# Side-chain swaps in a minibinder against a GNAT acetyltransferase

Our target is a GNAT superfamily N-acetyltransferase from the Terrabacteria group, possibly one domain of it.

Target sequence: MSFPAETQLILTTPDDPRAQELMDEQQRELAARYGDDDDPEPFDPAALGGSGGAVLLALEGTRPVGCGALRPLLDPPVPGTAEVKRMYVRPEARRRGLARRILTRLEEQARALGYTQVWLETGTGQPEAMRLYETSGYQRIARYGYYANHPLSVCYGKTLQEG

The site combines helix residues, including Arg33, Pro127, Met130 and Arg131, with loop residues such as Thr124, Arg143, Pro151 and Leu152.

Our first lead is this 69-residue minibinder: MREQLFKDLGLTEEEQKIYGSLKIFKELLKGYEEFIYKPPEDETEEEKEKFKKYYLKSIKEALEEKANR

Modelled complex:
């Protein structure tokens, strides 16, 4: 048995139990931070399915350590725009550049699917996420979507280039 | 870390009372603490300072928006 020295990234589907495990873990981590006072955005993993979406897993051997997803931007609908969702890296795999690798592969997939730009939403309480996007060629854009009126919501966008 | 965040934001005593009482302040303080304790390892001091200024500005804007509702 020989594992690669580095983490492997694979495309998968929203019903992959490994992806669901990571998304559930992320949800519990977010719920622990906010308590009862905020209504979380409804999330259905099946909404990531279909020809315009993608789910990416990061694996160390067989162990899932990170994920991210891509879907068409529908709220609001913007032609040619994908939304990045469910970016998550397990604590023990953080600070090794894995989130940037996941994001880069999602952008490659977005180009392959025909999108011309990528949008995403994160929060002022998530400085590592803000740092990632600020250093990955994203720019602040007007808030959109479920959290558009939330003071902590921060939205970013990036125009995709031939790469 | 509460007092250090107030200092980094440059808040007056009045602003400290107003902003420190906001519900979102706890979330912002946790993010700030994580930023201070887990700085990027592969960045120059100049890069770290540039992001710190940007992040503190983002924190202050969120607090001001909430306080003005």
């Amino acid at each position: 048995m020989s594992f690669p020295a580095e983490t492997q990234l694979i495309l998968t589907t929203p019903d992959d139990p490994r992806a669901q495990e990571l998304m559930d873990e992320q949800q519990r981590e977010l719920a622990a931070r906010y308590g009862d006072d905020d209504d979380p955005e409804p999330f259905d993993p099946a909404a990531l399915g279909g020809s315009g979406g993608a789910v990416l897993l990061a694996l160390e051997g067989t162990r899932p350590v990170g994920c991210g997803a891509l879907r068409p931007l529908l709220d609001p609908p913007v032609p040619g725009t994908a939304e990045v969702k469910r970016m998550y890296v397990r604590p023990e795999a953080r600070r090794r550049g894995l989130a940037r690798r996941i994001l880069t592969r999602l952008e490659e997939q977005a180009r392959a699917l025909g999108y011309t730009q990528v949008w995403l939403e994160t929060g002022t309480g998530q400085p590592e996420a803000m740092r990632l996007y600020e250093t990955s060629g994203y720019q602040r854009i007007a808030r959109y979507g479920y959290y558009a009126n939330h003071p902590l919501s921060v939205c970013y966008g990036k125009t995709l280039q031939e790469g | 870390m509460r007092e250090q965040l107030f200092k980094d934001l440059g808040l007056t005593e009045e602003e400290q009372k107003i902003y420190g009482s906001l519900k979102i302040f706890k979330e912002l303080l946790k993010g700030y603490e994580e930023f201070i304790y887990k700085p990027p390892e592969d960045e120059t001091e100049e890069e770290k300072e540039k992001f710190k200024k940007y992040y503190l500005k983002s924190i202050k804007e969120a607090l001001e928006e909430k306080a003005n509702r």

All structures and outcomes here are computed predictions, not measurements.

## R69Q

The binder's last residue, Arg69, has no steady partner. Is predicted binding diminished in the R69Q variant? No, it is about the same, and we keep the current lead. Gln69 rests against target Pro151, apparently adding little.

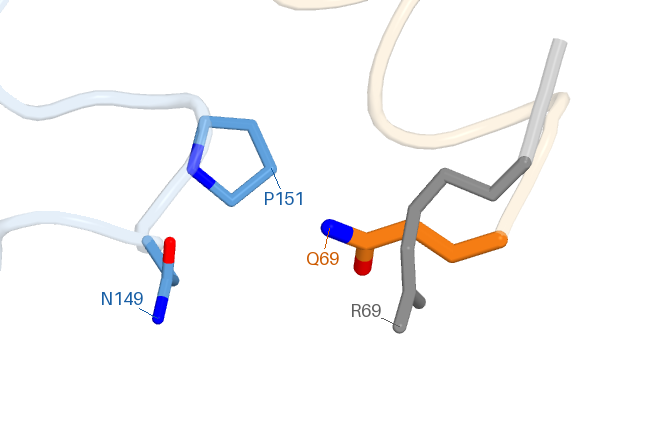
R69Q near target Asn149 and Pro151, with the old side chain gray, the new one orange and target residues blue. These views use one predicted model apiece and draw its polar contacts as dashes; the text goes by what most predictions agree on, which may be fewer bonds.

## K23R+I24L

In binder helix 3, Lys23 forms a salt bridge with target Asp37, and Ile24 touches target Leu152. Would K23R+I24L make the binder better? Probably not; it looks worse. Leu24 keeps its partner, while Arg23 switches to target Asp36. Both swaps conserve chemistry, so shape may be the problem.

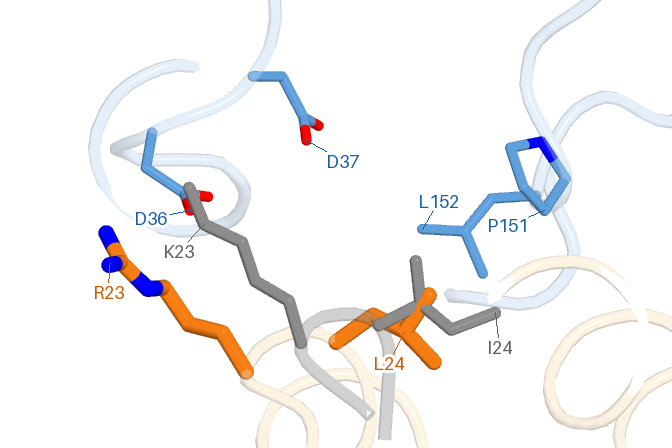
K23R+I24L beside target Asp36, Asp37 and Leu152.

## L28E+F35K

Further along helix 3, Leu28 lies against target Thr124 and Leu152, and Phe35 against target Pro127. Suppose L28E+F35K were present. Would we predict a poorer binder? Yes, a far poorer one, with no reliable bound arrangement. Burying charge against these largely nonpolar partners is probably costly.

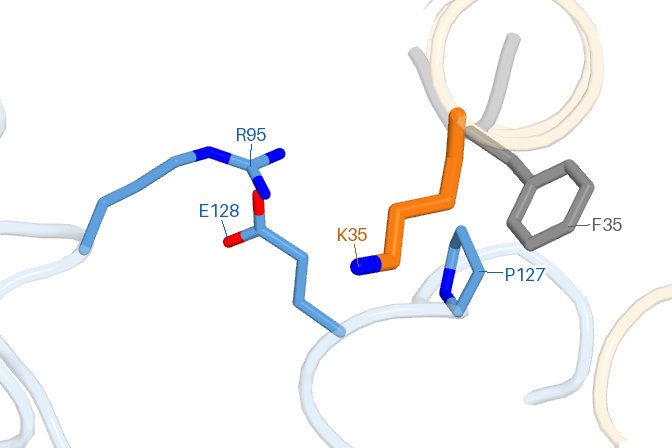
F35K overlaid on the lead's pose, near target Pro127 and Glu128.

## E43N+Y55E

Glu43, in a binder loop, pairs with target Arg131. Tyr55, in helix 4, hydrogen-bonds to the target's Thr124 backbone and nestles against its Thr124, Pro127 and Met130. Is E43N+Y55E expected to increase affinity? No; a large decrease is expected. The variant cannot be placed with confidence, and losing either the charge pair or the ring could be why.

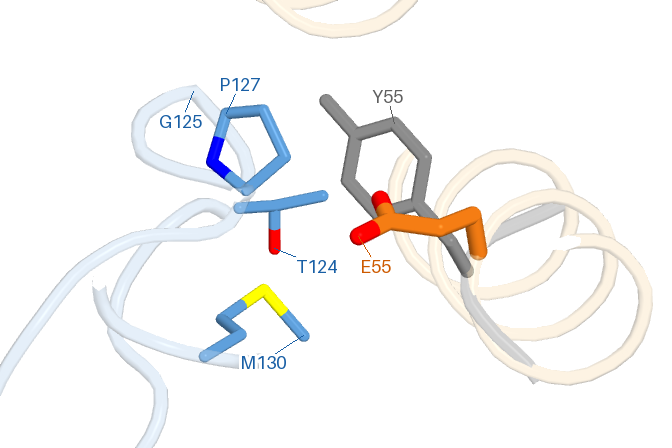
Y55E overlaid on the lead's pose, near target Thr124, Pro127 and Met130.

## Y54L+S58A

In binder helix 4, Tyr54 touches target Met130 and hydrogen-bonds to target Glu134, Arg140 and Tyr156, while Ser58 only grazes the site. Is Y54L+S58A an upgrade? No, a predicted downgrade. Leu54 touches only target Glu134, and Ala58 stays marginal. Both hydroxyls are gone, but we cannot separate their effects.

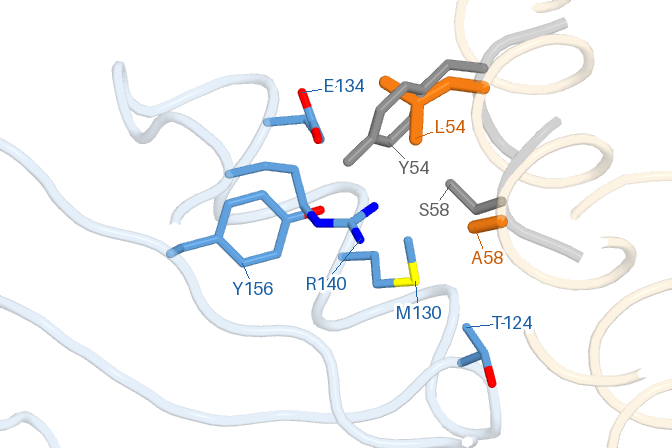
Y54L+S58A among target Met130, Glu134, Arg140 and Tyr156.

## F51I+K66T

On the same helix, Phe51 covers target Met130 and Arg131, and Lys66 leans on target Pro151. If F51I+K66T were the only difference from the current lead, would binding remain the same? No, it is predicted to fall sharply. No dependable complex emerges, perhaps because isoleucine cannot replace the broad ring, though the shorter Thr66 may also matter.

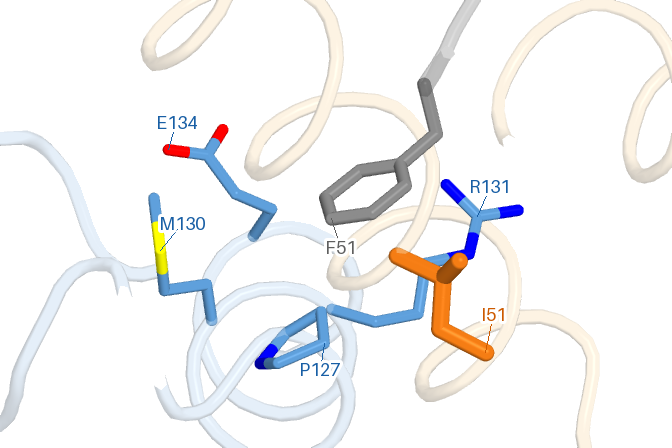
F51I overlaid on the lead's pose, near target Met130 and Arg131.

## E65Y

Binder Glu65, in helix 4, forms a salt bridge with target Arg143 and touches target Pro151. Is predicted binding diminished in the E65Y variant? Yes, greatly, and the binder's placement becomes uncertain. A bulky neutral ring presumably cannot stand in for an acid beside that arginine.

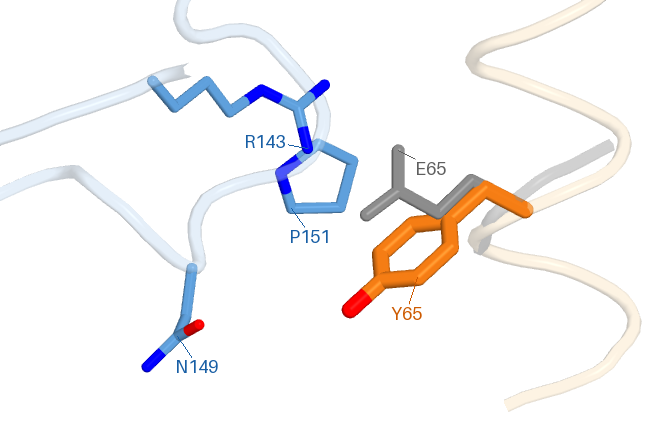
E65Y overlaid on the lead's pose, near target Arg143 and Pro151.

## Y54I+R69Q

Recall binder Tyr54's hydrogen bonds to target Glu134, Arg140 and Tyr156, and the binder's unpartnered Arg69. Would Y54I+R69Q make the binder better? Probably, yes, and this becomes the current lead.

Ile54 touches target Glu134, Gln69 skims the surface, and binder Ser58 gains a hydrogen bond to target Thr124. Since R69Q alone is neutral, Y54I likely supplies the gain, so the tyrosine's hydrogen bonds seem dispensable. The contrast with Y54L+S58A may reflect isoleucine's branching or the retained serine.

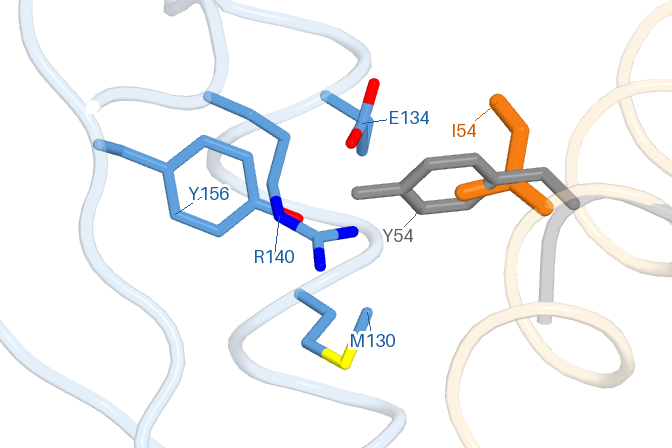
Y54I among target Met130, Glu134, Arg140 and Tyr156.

## E34S

Binder Glu34, in helix 3, pairs with target Arg33 but sits near the like-charged target Glu128. Suppose E34S were present. Would we expect a poorer binder? Yes, a much poorer one. Ser34 merely brushes target Glu128, and losing the salt bridge seems to outweigh any relief from repulsion.

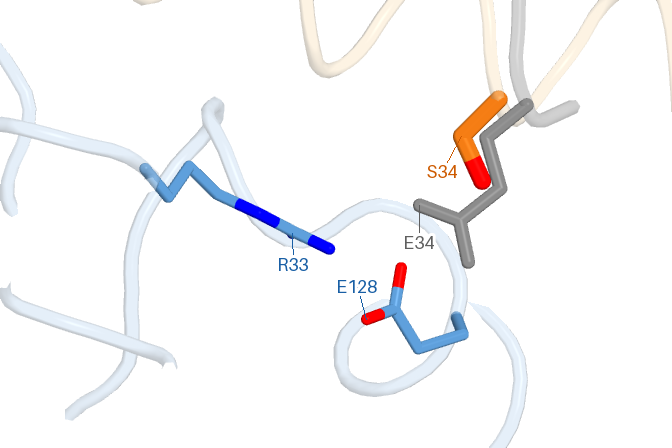
E34S with target Arg33 and Glu128.

## L28T

We return to binder Leu28, against target Thr124 and Leu152. Is L28T expected to increase affinity? No; a steep decrease is expected. The smaller, more polar threonine hardly reaches either partner, suggesting that this spot needs hydrophobic bulk.

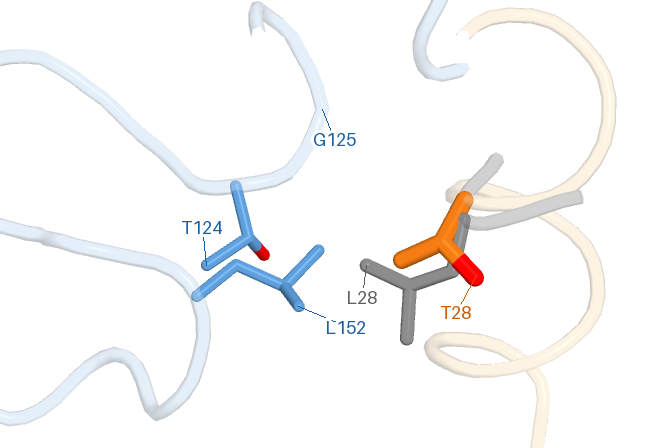
L28T beside target Thr124, Gly125 and Leu152.

## K23V+Y55R

Binder Lys23 pairs with target Asp37, and binder Tyr55 sits against target Thr124, Pro127 and Met130. Is K23V+Y55R an upgrade? No, a severe predicted downgrade, without a trustworthy pose. Valine cannot form the salt bridge, and arginine brings charge to a largely nonpolar patch; either could be responsible.

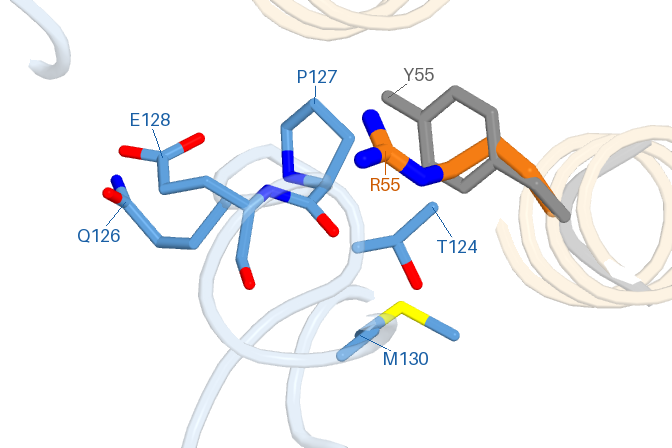
Y55R overlaid on the lead's pose, near target Thr124, Pro127 and Met130.

## E27I+E65D

Binder Glu27, in helix 3, touches target Tyr34, while binder Glu65 engages target Arg143 and Pro151. If E27I+E65D were the only difference, would binding remain the same? No, it is predicted to increase, and both swaps enter the current lead.

Ile27 reaches target Leu152 as well as Tyr34, and Asp65 keeps both partners. Binder Ser58 and Glu61 now bond to target Arg140, and binder Gln69 to the target's Asn149 backbone. Added hydrophobic contact and a shorter acid may both help.

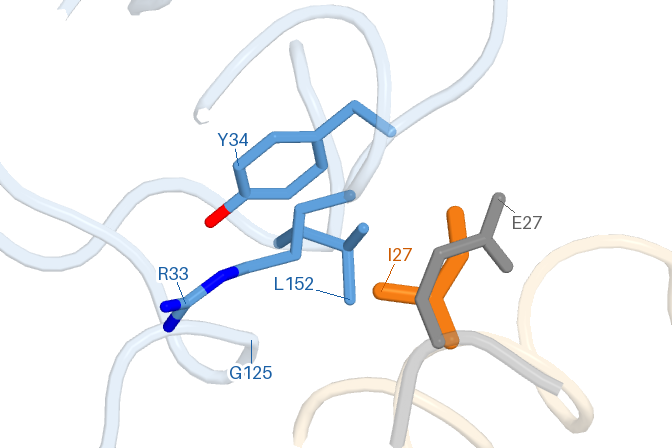
E27I near target Arg33, Tyr34 and Leu152.

## E34W+E43W

Binder Glu34 and Glu43 pair with target Arg33 and Arg131, respectively. Is predicted binding diminished in the E34W+E43W variant? Yes, drastically, and no convincing complex appears. The likely cause is trading salt bridges for large neutral rings.

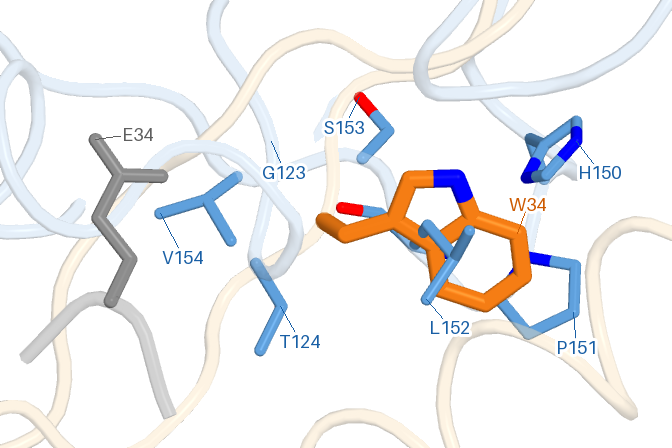
E34W overlaid on the lead's pose, with target Thr124, His150, Pro151 and Leu152.

## A62L

Binder Ala62, in helix 4, only skims target Thr124, Pro151 and Leu152. Would A62L make the binder better? Probably not; it looks worse. Leu62 does settle against target Pro151 and Leu152, but binder Glu61 and Asp65 lose their salt bridges. The extra bulk may nudge the helix away from its arginine partners.

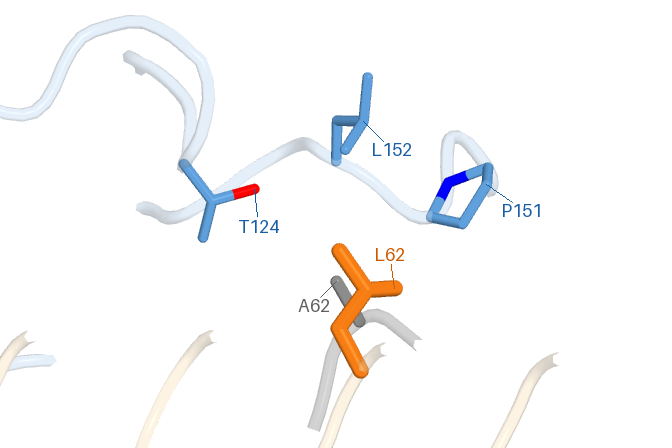
A62L facing target Thr124, Pro151 and Leu152.

## E43Y

Consider the binder's loop residue Glu43 alone, paired with target Arg131. Suppose E43Y were present. Would the modelled binder be poorer? Yes, far poorer, with no secure placement. This single swap points to the acid's importance, consistent with both double swaps that remove it.

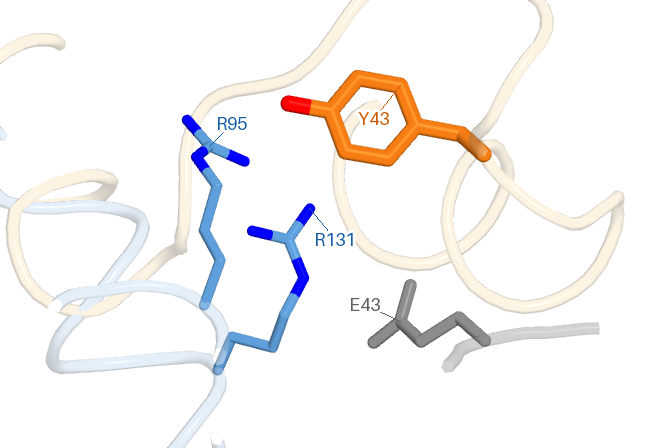
E43Y overlaid on the lead's pose, near target Arg95 and Arg131.

## F35M

In the current lead, Phe35 makes only glancing contact with target Pro127 and Arg131. Is F35M expected to increase affinity? Yes, an increase is expected, and we carry it forward. Met35 touches the same residues just as lightly, so the contacts do not explain the gain.

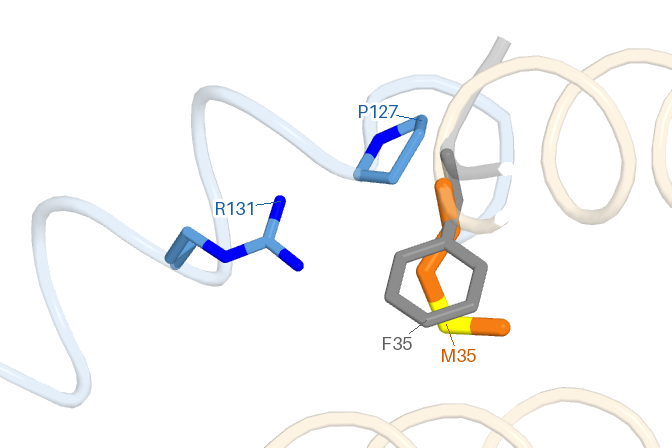
F35M near target Pro127 and Arg131.

## P39W+F51Q

Pro39, in a binder loop, hydrogen-bonds through its backbone to target Arg95. Binder Phe51 now spans target Pro127, Met130, Arg131 and Glu134. Is P39W+F51Q an upgrade? No, a predicted downgrade. Each new side chain rests only on target Arg131, so the lost hydrogen bond or the narrower coverage could be to blame.

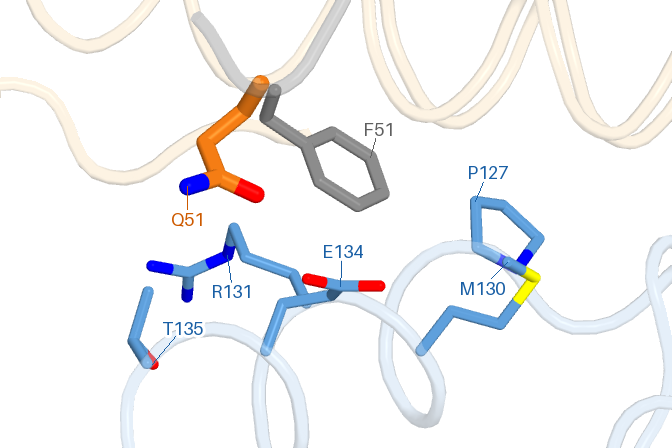
F51Q beside target Pro127, Met130, Arg131 and Glu134.

## F51L

Now take binder Phe51 alone, spread across that same target helix. If F51L were the only difference, would binding remain the same? No, it is predicted to decrease. Leu51 touches target Arg131 and Thr135 but gives up the ring's other partners. Being hydrophobic is apparently not enough here.

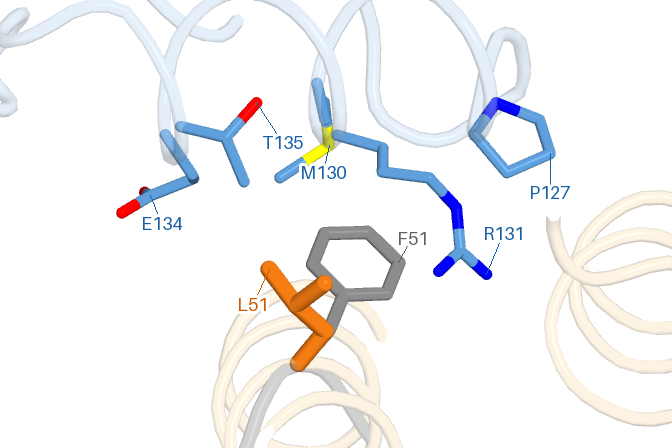
F51L beside target Met130, Arg131 and Thr135.

## Y55N+A62I

Binder Tyr55 bonds to the target's Thr124 backbone and covers its Pro127 and Met130, while binder Ala62 scarcely reaches the surface. Is predicted binding diminished in the Y55N+A62I variant? Yes, severely, leaving no reliable pose. Asparagine is probably too short to do tyrosine's job, and isoleucine may add crowding.

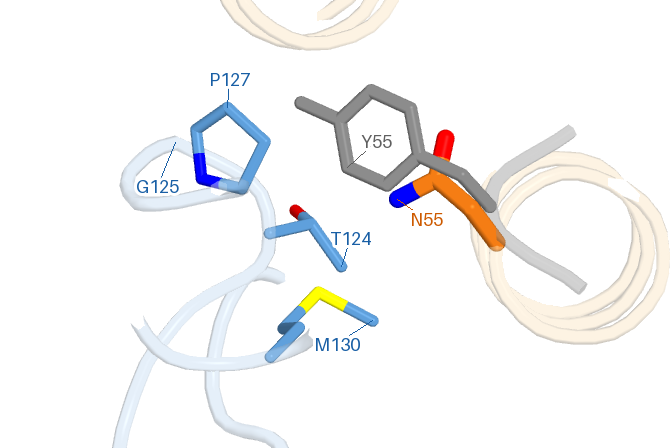
Y55N near target Thr124, Pro127 and Met130.

## The design with E27I+F35M+Y54I+E65D+R69Q

The best design overall is the F35M variant, with its inherited swaps. It ranks far above the start, and its interface is predicted with confidence.

Its sequence: MREQLFKDLGLTEEEQKIYGSLKIFKILLKGYEEMIYKPPEDETEEEKEKFKKIYLKSIKEALEDKANQ

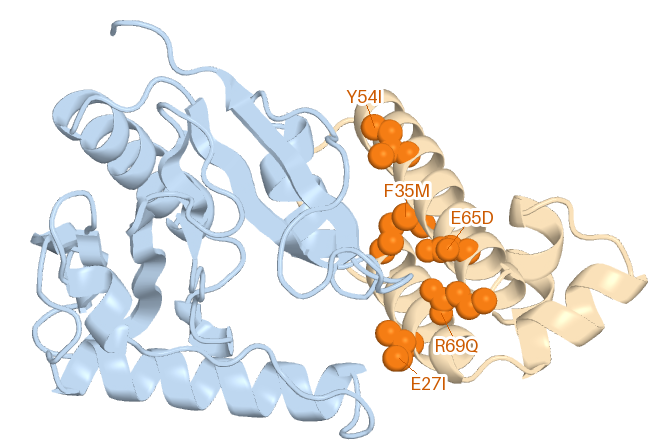
The final complex, with the target pale blue, the binder pale orange and side chains that differ from the start as orange spheres.

So what does this target want from a binder? The predictions favor a hydrophobic center on helices 3 and 4: leucine at binder position 28 against target Leu152, a broad ring at 51 over target Met130 and Arg131, and tyrosine at 55 reaching the target's Thr124 backbone, although the evidence for 55 comes only from double swaps. They also favor isoleucine at 54, methionine at 35, and isoleucine at 27 together with aspartate at 65.

Around that center, they favor acids at binder positions 34, 43 and 65, facing target Arg33, Arg131 and Arg143. They disfavor neutralizing those acids, shrinking or charging the central side chains, and adding bulk at 62, where new packing appears to cost salt bridges.